# Mutating an antibody against a phage tail tube protein

The surface this antibody covered, on a phage tail tube protein from Fibrobacteraceae, consisted mostly of beta strands. Methionine, valine, isoleucine and phenylalanine side chains formed a hydrophobic patch, with lysines and a glutamate nearby.

Target sequence: MSHFATYDHTKVNISINGIAITDFNGDVTIEKQGDDFEVTEGSNGSVERYRMVRKLYTVTLPMMQTSPQINAIEALRVADENTGAGPYPFAITDLNGAYVLMGKGWIKNMGTATKGRAGTARTITLDVKAEIAFEGA

Starting antibody Fv (heavy-chain and light-chain variable domains): VH: EVQLVESGAEVKKPGSSVKVSCKASGGTSKIYFISWVRQAPGQGLEWMGRILPIFGAARYAQKFQGRVTITADESTSTAYMELSSLRSEDTAVYYCAREDVDDSQVALQYWGQGTTVTVSS VL: QSALTQPASVSGSLGQSVTISCTGTSSDVGLDYFVSWYQQHPGKAPNLMIYDTDRPSGVSNRFSGSKSGNTASLTISGLQAEDEADYYCSSIDDNENDVFGGGTKLTVL

Folding the sequences together gives this model.
């Protein structure tokens, strides 16, 4: 069954440590790390599934190379590295798809600065431990 | 300021159901959860479930699964909690509480005044 | 019944400090998540006092939260009579349920 809806990227809100992140050059991606279930094979050949009890996500922020928000994110990474200030409160809301992810996260990778290529995103990666990963209708 | 106003006290017989309302007003956040938390006399706080009203999606504590239904009417800014098959141990104060998503805080920031539900034979 | 363990009661004298502990019983409900603290006076709704280390607007700086390992602590300094109340810690479990500690009654002597 197909669902038609007009996607409005202004309905995607991202907050890291209370700082709104808005200067995207591409889609924000949210990927759960590992499977929802793990499979175990018993000594008699039976197979059982176990629900994964911890929820880690990789969040990818494709930032505009010129965004001053990159500097703000780097400041959080540096503060965490120097003082252990993280993990930081993290929230994503997507009103187009009825999606909420809230938890705490830390900057994993600031990505590569790319010179001379207009429109190329700087891809910043975070690890997020979700406290709420709520997907509605 | 966000305010949560709950419906009035109720006296119910075992086996019946109760529906408590929670009307929200104020605030600037467009995305928030409404949770229901109950407290039996002399006891601690017990979370029952939550709803994300903008999407109409609810999640329930396992203890109450099958007996509780949480709904919301966004046009009136009102959430509802219905508990069925009431027993005497369901006698408690039922609170609604609000958690704003915009602040990235997983915490019940605003509370209603509570609704006393008494289940007696 | 709670996966968050609090002492049943603590006491302190006016002007002193007290600390209320909250300990997770497993990694599934452990304090890897942010912890919140609520104050409840008799007959009243709970009030959020601390989210992780942040104080909501209007909460006295006499209240502070900390966490080390699988134990979170609420510290109340300069105890006043109105601090006499029940205190609950809360966190979220891996099933996204809110979990409350059993509560701690603070008596101000």
């Amino acid at each position: 069954m197909s669902h038609f809806a007009t996607y409005d990227h202004t309905k995607v809100n991202i907050s890291i440590n209370g700082i709104a992140i808005t200067d995207f050059n591409g889609d924000v991606t949210i990927e759960k790390q590992g499977d929802d279930f793990e499979v175990t094979e018993g000594s008699n050949g039976s197979v059982e599934r176990y629900r994964m009890v911890r929820k880690l996500y990789t969040v990818t922020l494709p930032m505009m190379q010129t965004s001053p928000q990159i500097n703000a994110i780097e400041a959080l990474r540096v503060a965490d590295e120097n003082t252990g200030a993280g993990p930081y409160p993290f929230a994503i809301t997507d009103l187009n798809g009825a999606y909420v992810l809230m938890g705490k996260g830390w900057i994993k990778n600031m990505g590569t600065a790319t010179k001379g290529r207009a429109g190329t995103a700087r891809t910043i990666t975070l690890d997020v431990k979700a406290e709420i990963a709520f997907e509605g209708a | 300021e966000v305010q949560l106003v709950e419906s009035g006290a109720e006296v119910k017989k075992p086996g019946s159901s109760v529906k408590v309302s929670c009307k929200a007003s104020g605030g600037t956040s467009k995305i928030y959860f409404i949770s229901w938390v109950r407290q039996a006399p002399g006891q601690g706080l017990e979370w029952m479930g939550r709803i994300l009203p903008i999407f109409g999606a609810a999640r329930y504590a396992q203890k109450f699964q099958g007996r509780v239904t949480i709904t919301a009417d966004e046009s009136t800014s009102t959430a509802y909690m219905e508990l069925s098959s009431l027993r005497s141990e369901d006698t408690a104060v039922y609170y609604c509480a609000r958690e704003d998503v915009d602040d990235s805080q997983v915490a019940l920031q605003y509370w209603g005044q509570g609704t006393t539900v008494t289940v007696s034979s | 019944q709670s996966a968050l363990t609090q002492p049943a009661s603590v006491s302190g004298s006016l002007g002193q400090s007290v600390t209320i502990s909250c300990t997770g019983t497993s990694s599934d409900v452990g304090l890897d998540y942010f912890v919140s603290w609520y104050q409840q006076h008799p007959g009243k709704a709970p009030n959020l006092m601390i989210y992780d280390t942040d104080r909501p607007s209007g909460v006295s700086n006499r209240f502070s939260g900390s966490k080390s390992g699988n134990t979170a602590s609420l510290t109340i300094s300069g105890l006043q009579a109105e601090d006499e109340a029940d205190y609950y810690c809360s966190s979220i479990d891996d099933n996204e349920n809110d979990v409350f500690g059993g509560g701690t009654k603070l008596t101000v002597l």

Residues are numbered sequentially along each chain, not by an antibody scheme. All structures and binding effects were computed rather than measured, so they may be mistaken.

At the start, heavy-chain loops lay over target Val100, Met102, Ile132 and Phe134, while light-chain loops met target Lys104, Lys129 and Glu131. Each variant was made from the running best and compared with it.

## Heavy-chain Ile31Val/Asp103Thr

With heavy-chain Ile31Val/Asp103Thr, the modelled interface improved. In CDR-H1, Ile31 had rested against target Thr93 and Leu95, and the shorter valine kept only Thr93. In CDR-H3, Asp103 had lacked a steady partner, and threonine just grazed target Gly18. Heavy-chain Phe55 also gained target Tyr99. These small changes did not clearly explain the result or single out either mutation. Both were carried forward.

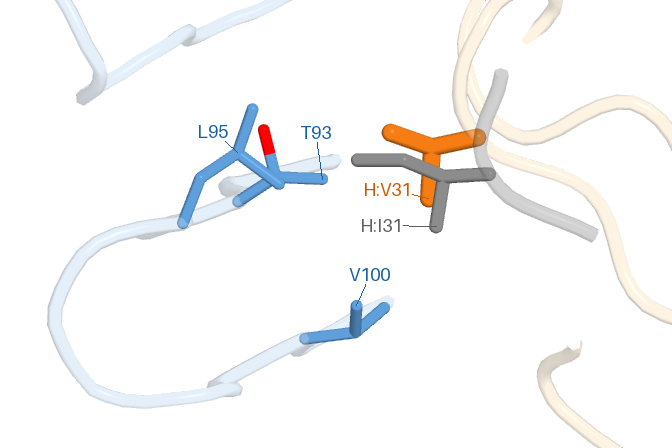
Heavy-chain Ile31Val, with the old side chain gray, the new one orange, and target Thr93, Leu95 and Val100 blue. Throughout, dashed lines are the polar contacts of just the one model drawn; a bond that most other predictions lack is treated as absent in the text.

## Heavy-chain Ser104Gly

Heavy-chain Ser104Gly improved the modelled interface. This CDR-H3 serine had hydrogen-bonded to target Ser15 and packed against Pro89 and Phe90. Glycine only brushed target Pro89 to Ala91, Met102 and Gly103, but heavy-chain Gln105 now reached target Pro89, and heavy-chain Arg59 bonded to the target Ala133 backbone. Removing the side chain may have let the loop settle against the strands. The mutation joined the running best.

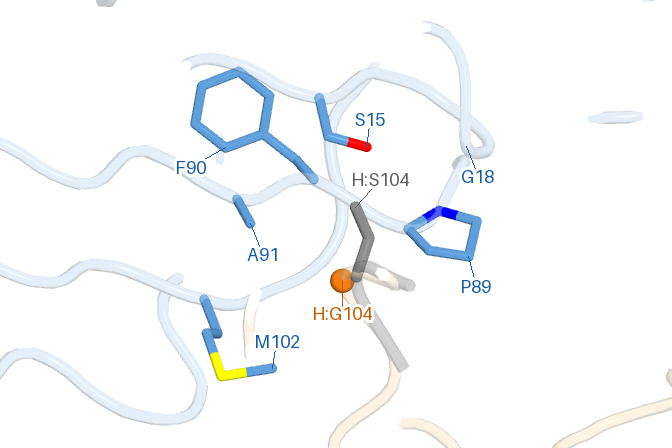
Heavy-chain Ser104Gly near target Ser15, Pro89, Phe90 and Ala91.

## Heavy-chain Asp100Trp / light-chain Glu96Met

The modelled interface deteriorated sharply with heavy-chain Asp100Trp / light-chain Glu96Met. Asp100, in CDR-H3, had only skimmed target Met102. Glu96, in CDR-L3, had made a salt bridge to target Lys55, packed against Ile132 and hydrogen-bonded to the Ala133 backbone. The variant could not be placed reliably on the target, so its contacts were unknown and neither mutation could be blamed alone.

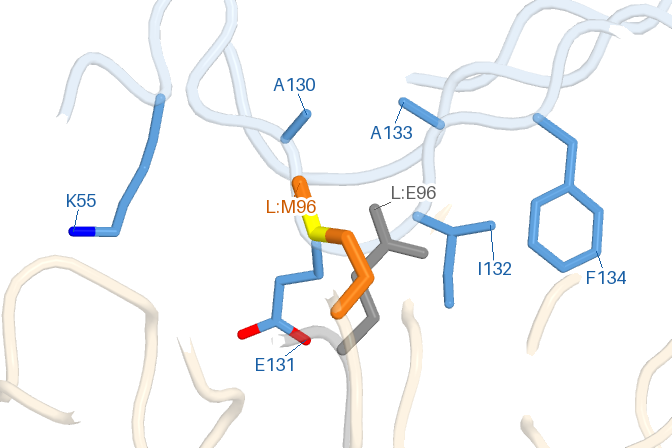
Light-chain Glu96Met near target Lys55, Ile132 and Ala133.

## Heavy-chain Phe55His/Asp100Ile

Under heavy-chain Phe55His/Asp100Ile, the modelled interface deteriorated. Phe55, in CDR-H2, had covered target Leu95, Ala98, Tyr99 and Val100, whereas histidine met Ala98, Phe134 and Gly136. Ile100 found no lasting partner, and heavy-chain Val101 lost target Val100. A more polar ring probably suited this hydrophobic patch less well, although the pair did not isolate that effect.

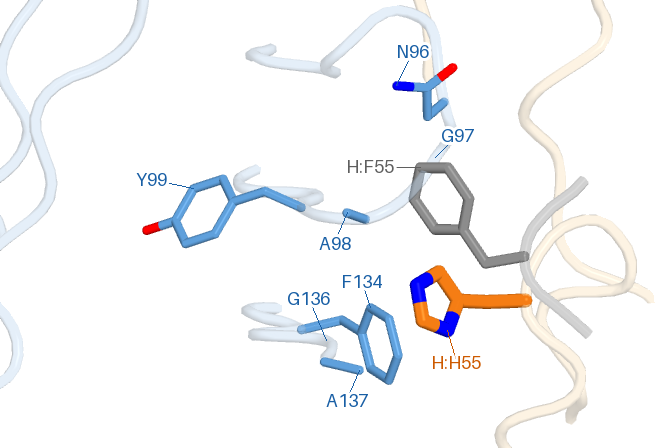
Heavy-chain Phe55His beside target Ala98, Tyr99, Phe134 and Gly136.

## Heavy-chain Val106Ile / light-chain Ile92Lys

Combining heavy-chain Val106Ile / light-chain Ile92Lys made the modelled interface deteriorate. Val106, in CDR-H3, had touched target Met102, Glu131 and Ile132, and isoleucine traded Ile132 for Gly103. In CDR-L3, Lys92 kept target Ile132 but lost Glu131, forming no salt bridge despite their opposite charges. Heavy-chain Phe33 and Arg59 also lost contacts. Extra bulk, a charge at a packing position, or both may have disturbed the fit.

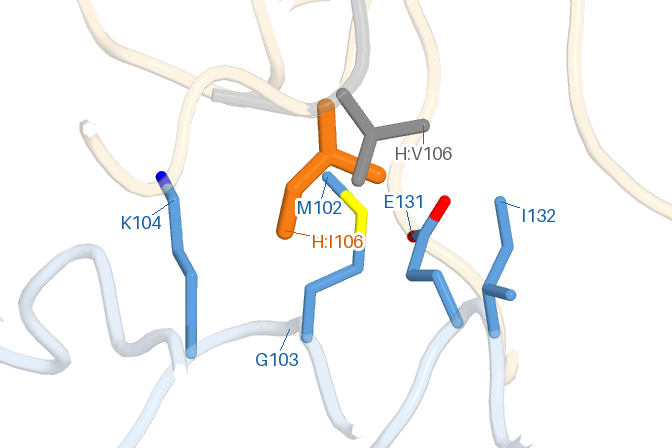
Heavy-chain Val106Ile with target Met102, Gly103, Glu131 and Ile132.

## Heavy-chain Arg50Gln / light-chain Glu96Leu

Heavy-chain Arg50Gln / light-chain Glu96Leu caused a large deterioration in the modelled interface. Arg50, in CDR-H2, had lain against target Ile132 and Phe134, and Glu96 had held the same stretch. No dependable arrangement of the complex emerged. Glutamine is shorter than arginine and leucine cannot make glutamate's polar bonds, so both chains may have lost support there.

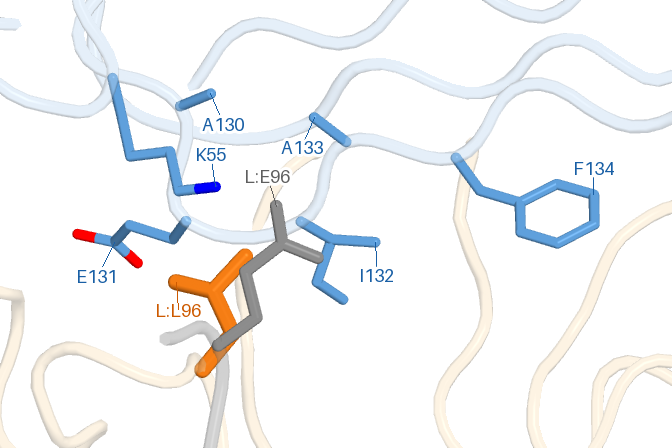
Light-chain Glu96Leu beside target Lys55, Ile132, Ala133 and Phe134.

## Heavy-chain Gly104Leu / light-chain Ile92Phe

With heavy-chain Gly104Leu / light-chain Ile92Phe, the modelled interface deteriorated greatly. Leucine pressed on target Asn17, Pro89 and Ala91 in place of glycine's faint contacts, but its neighbours suffered: heavy-chain Asp102 lost a backbone hydrogen bond to target Ser15, and heavy-chain Gln105 lost target Pro89. Phe92 kept target Glu131 and gave up Ile132. Gains elsewhere, including a salt bridge from light-chain Asp52 to target Lys104, did not compensate. Either larger side chain could have displaced its loop.

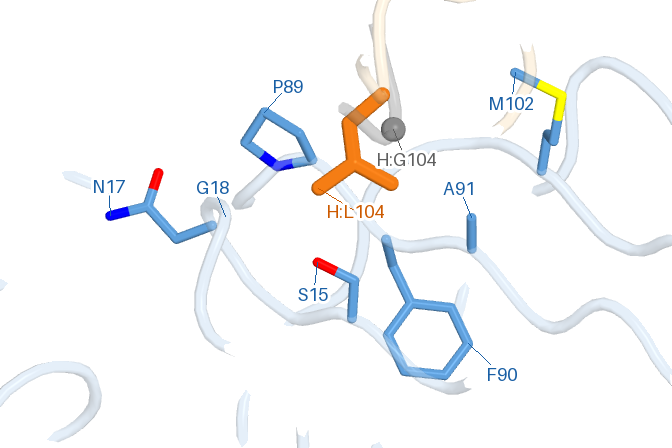
Heavy-chain Gly104Leu near target Ser15, Asn17, Pro89 and Ala91.

## Heavy-chain Val106Trp

The modelled interface deteriorated with heavy-chain Val106Trp. Tryptophan kept target Met102 but left Glu131 and Ile132 for Pro89, Phe90 and Ala91. Heavy-chain Phe33 came away from target Val100 and Met102, and heavy-chain Arg59 lost its hydrogen bond. The ring seemed too large for the space valine had filled.

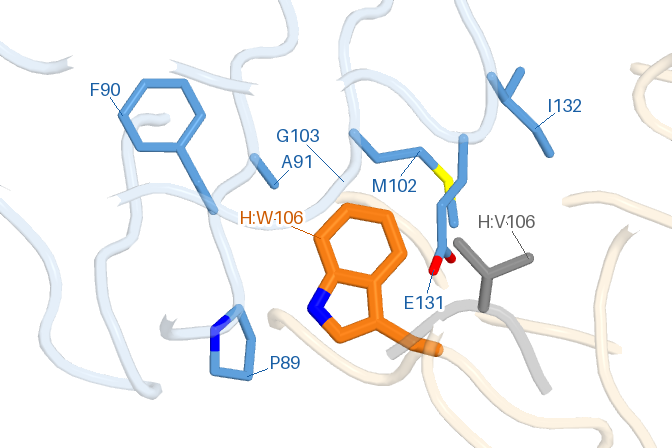
Heavy-chain Val106Trp among target Pro89, Phe90, Met102 and Glu131.

## Heavy-chain Arg50Glu/Leu52Tyr

After heavy-chain Arg50Glu/Leu52Tyr, the modelled interface deteriorated severely. Both CDR-H2 residues had touched target Phe134, with the arginine also on Ile132 and the leucine on Val100. The variant's placement was too uncertain to read contacts from. Reversed charge or added bulk beside the hydrophobic patch could each have been responsible.

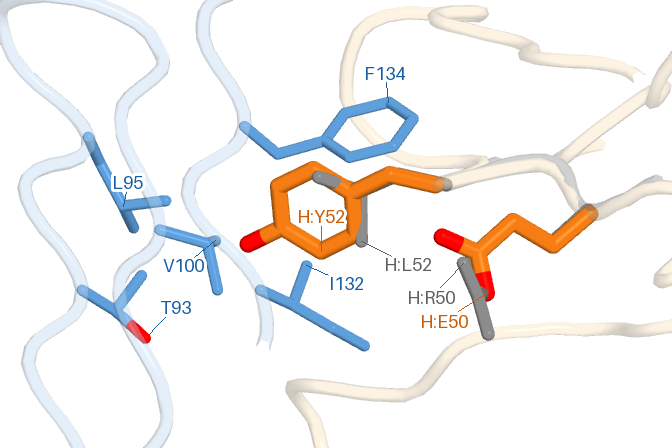
Heavy-chain Arg50Glu/Leu52Tyr overlaid on the earlier design's pose, with target Val100, Ile132 and Phe134.

## Light-chain Glu96Lys

Light-chain Glu96Lys made the modelled interface deteriorate. Lysine stayed on target Ile132 and formed a salt bridge with Glu131, but lost the links to Lys55 and the Ala133 backbone. The antibody shifted, with heavy-chain Phe33 moving from target Ile132 to Ala133 and heavy-chain Gln105 leaving target Pro89. One salt bridge apparently could not stand in for another when the surrounding packing also changed.

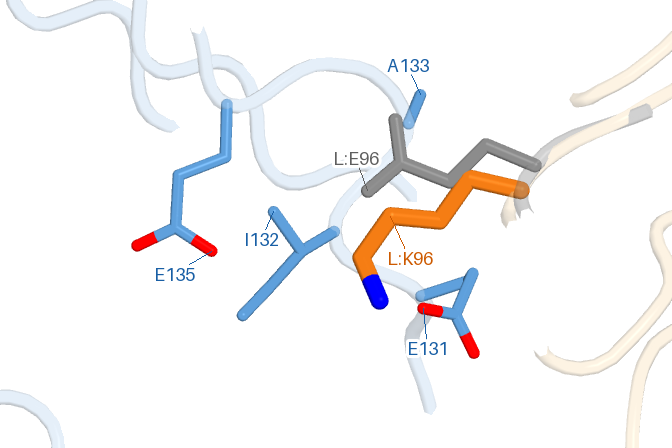
Light-chain Glu96Lys near target Glu131, Ile132 and Ala133, with the old antibody overlaid on the new pose.

## Heavy-chain Glu99Leu/Val106Thr

The modelled interface improved with heavy-chain Glu99Leu/Val106Thr. In CDR-H3, Leu99 packed against target Met102 as glutamate had, plausibly a better match for that nonpolar side chain. Thr106, about the size of valine, kept target Met102 and Glu131, lost Ile132 and added a hydrogen bond to Glu131. Heavy-chain Phe33 and Arg59 shed some contacts. Either mutation could have supplied the benefit, and both entered the running best.

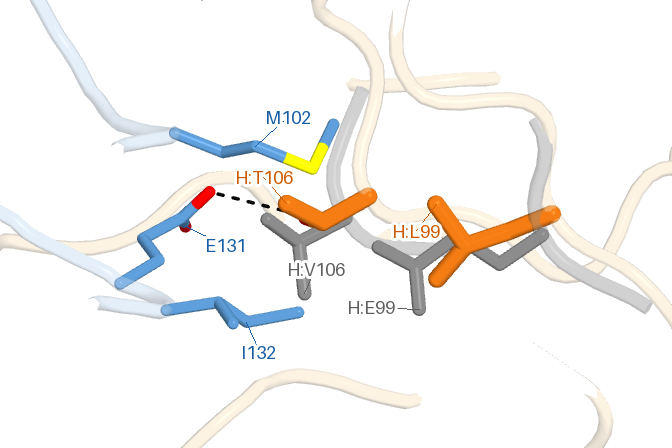
Heavy-chain Glu99Leu/Val106Thr with target Met102, Glu131 and Ile132.

## Heavy-chain Gly104Trp

With heavy-chain Gly104Trp, the modelled interface deteriorated. Tryptophan lay against target Gly18 and Pro89, replacing glycine's light contact across two strands. Together with the serine and leucine results, this suggested that the loop fitted best with no side chain here.

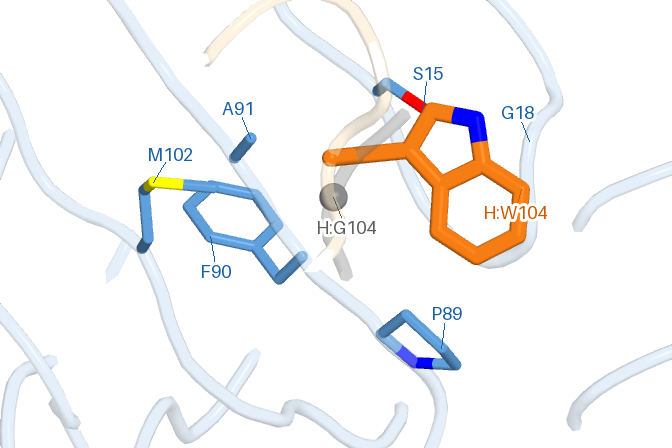
Heavy-chain Gly104Trp near target Gly18, Pro89 and Ala91.

## Light-chain Glu96Leu

On its own, light-chain Glu96Leu led the modelled interface to deteriorate. Leucine touched target Lys55 and Glu131, but the salt bridge, the Ile132 packing and the hydrogen bond to Ala133 were gone. Nonpolar contact seemed a poor substitute for glutamate's polar bonds.

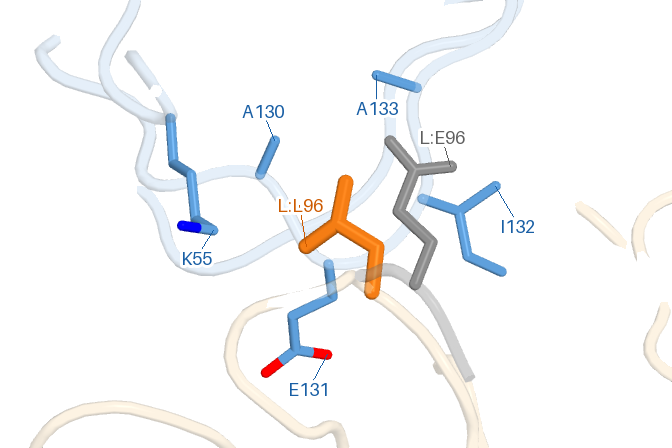
Light-chain Glu96Leu with target Lys55, Glu131, Ile132 and Ala133.

## Heavy-chain Ala57Glu

Heavy-chain Ala57Glu left the modelled interface essentially unchanged. At this CDR-H2 position, alanine and glutamate both rested on target Phe134, and the new charge found no partner on the target. The mutation was not kept.

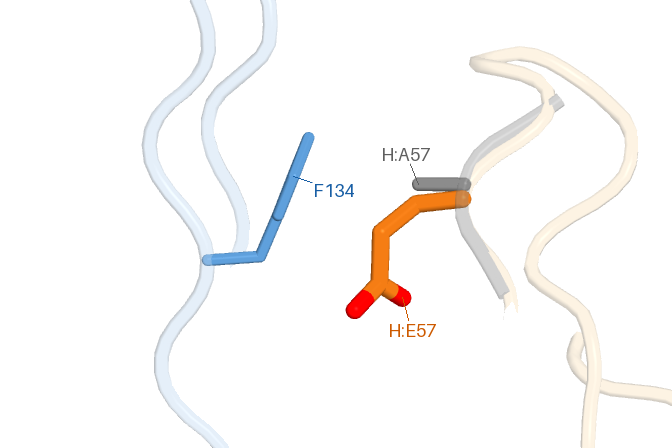
Heavy-chain Ala57Glu beside target Phe134.

## Light-chain Asp94Met/Glu96His

The modelled interface deteriorated under light-chain Asp94Met/Glu96His. In CDR-L3, Asp94 had hardly reached target Val53 and Lys55, while methionine packed against Val53 and Arg54. His96 moved to target Ala130 and Glu131, bonding to the latter's backbone in place of glutamate's links to Lys55 and Ala133. Losing those links was a likely cause, given the single mutations at this position, though methionine's effect was not isolated.

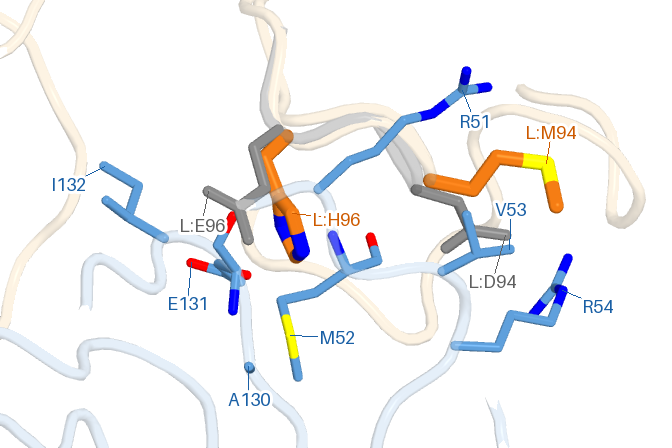
Light-chain Asp94Met/Glu96His near target Val53, Arg54, Ala130 and Glu131, with the old antibody overlaid on the new pose.

## The best design

The overall best carried heavy-chain Ile31Val/Glu99Leu/Asp103Thr/Ser104Gly/Val106Thr and no light-chain mutations. Its modelled interface was greatly improved over the start, though predicted with only moderate confidence.

Final sequence: VH: EVQLVESGAEVKKPGSSVKVSCKASGGTSKVYFISWVRQAPGQGLEWMGRILPIFGAARYAQKFQGRVTITADESTSTAYMELSSLRSEDTAVYYCARLDVDTGQTALQYWGQGTTVTVSS VL: QSALTQPASVSGSLGQSVTISCTGTSSDVGLDYFVSWYQQHPGKAPNLMIYDTDRPSGVSNRFSGSKSGNTASLTISGLQAEDEADYYCSSIDDNENDVFGGGTKLTVL

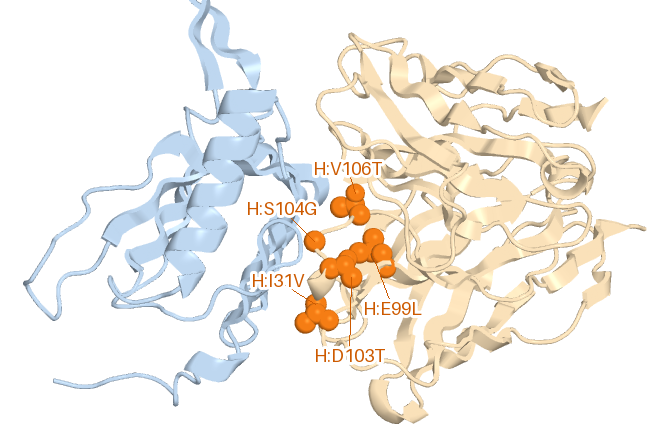
The whole final complex, with the target pale blue, the antibody pale orange and side chains that differ from the start as orange spheres.

## What this target wants from a binder

The predictions favored largely nonpolar cover for target Leu95, Val100, Met102, Ile132 and Phe134, supplied by heavy-chain Val31, Phe33, Leu52, Ile54, Phe55, Leu99 and Val101. Heavy-chain Arg50 also packed there and seemed worth keeping, although it was never changed alone.

In heavy-chain CDR-H3, they favored compact residues: glycine at 104, and threonine at 106 bonded to target Glu131, the latter tested only together with Leu99. Among the polar contacts, light-chain Glu96 had the clearest support, holding target Lys55 and the Ala133 backbone. Light-chain Ile92 packed beside it, while light-chain Leu31 to Phe34, never varied, engaged target Lys104, Lys129 and Glu131.

The predictions argued against bulk at heavy-chain 104 or 106 and against replacing light-chain Glu96. On the weaker evidence of paired mutations, they also disfavored histidine at heavy-chain 55, tyrosine at heavy-chain 52, and lysine or phenylalanine at light-chain 92. Larger side chains often found new contacts, but the models favored those that matched the space and polarity already there.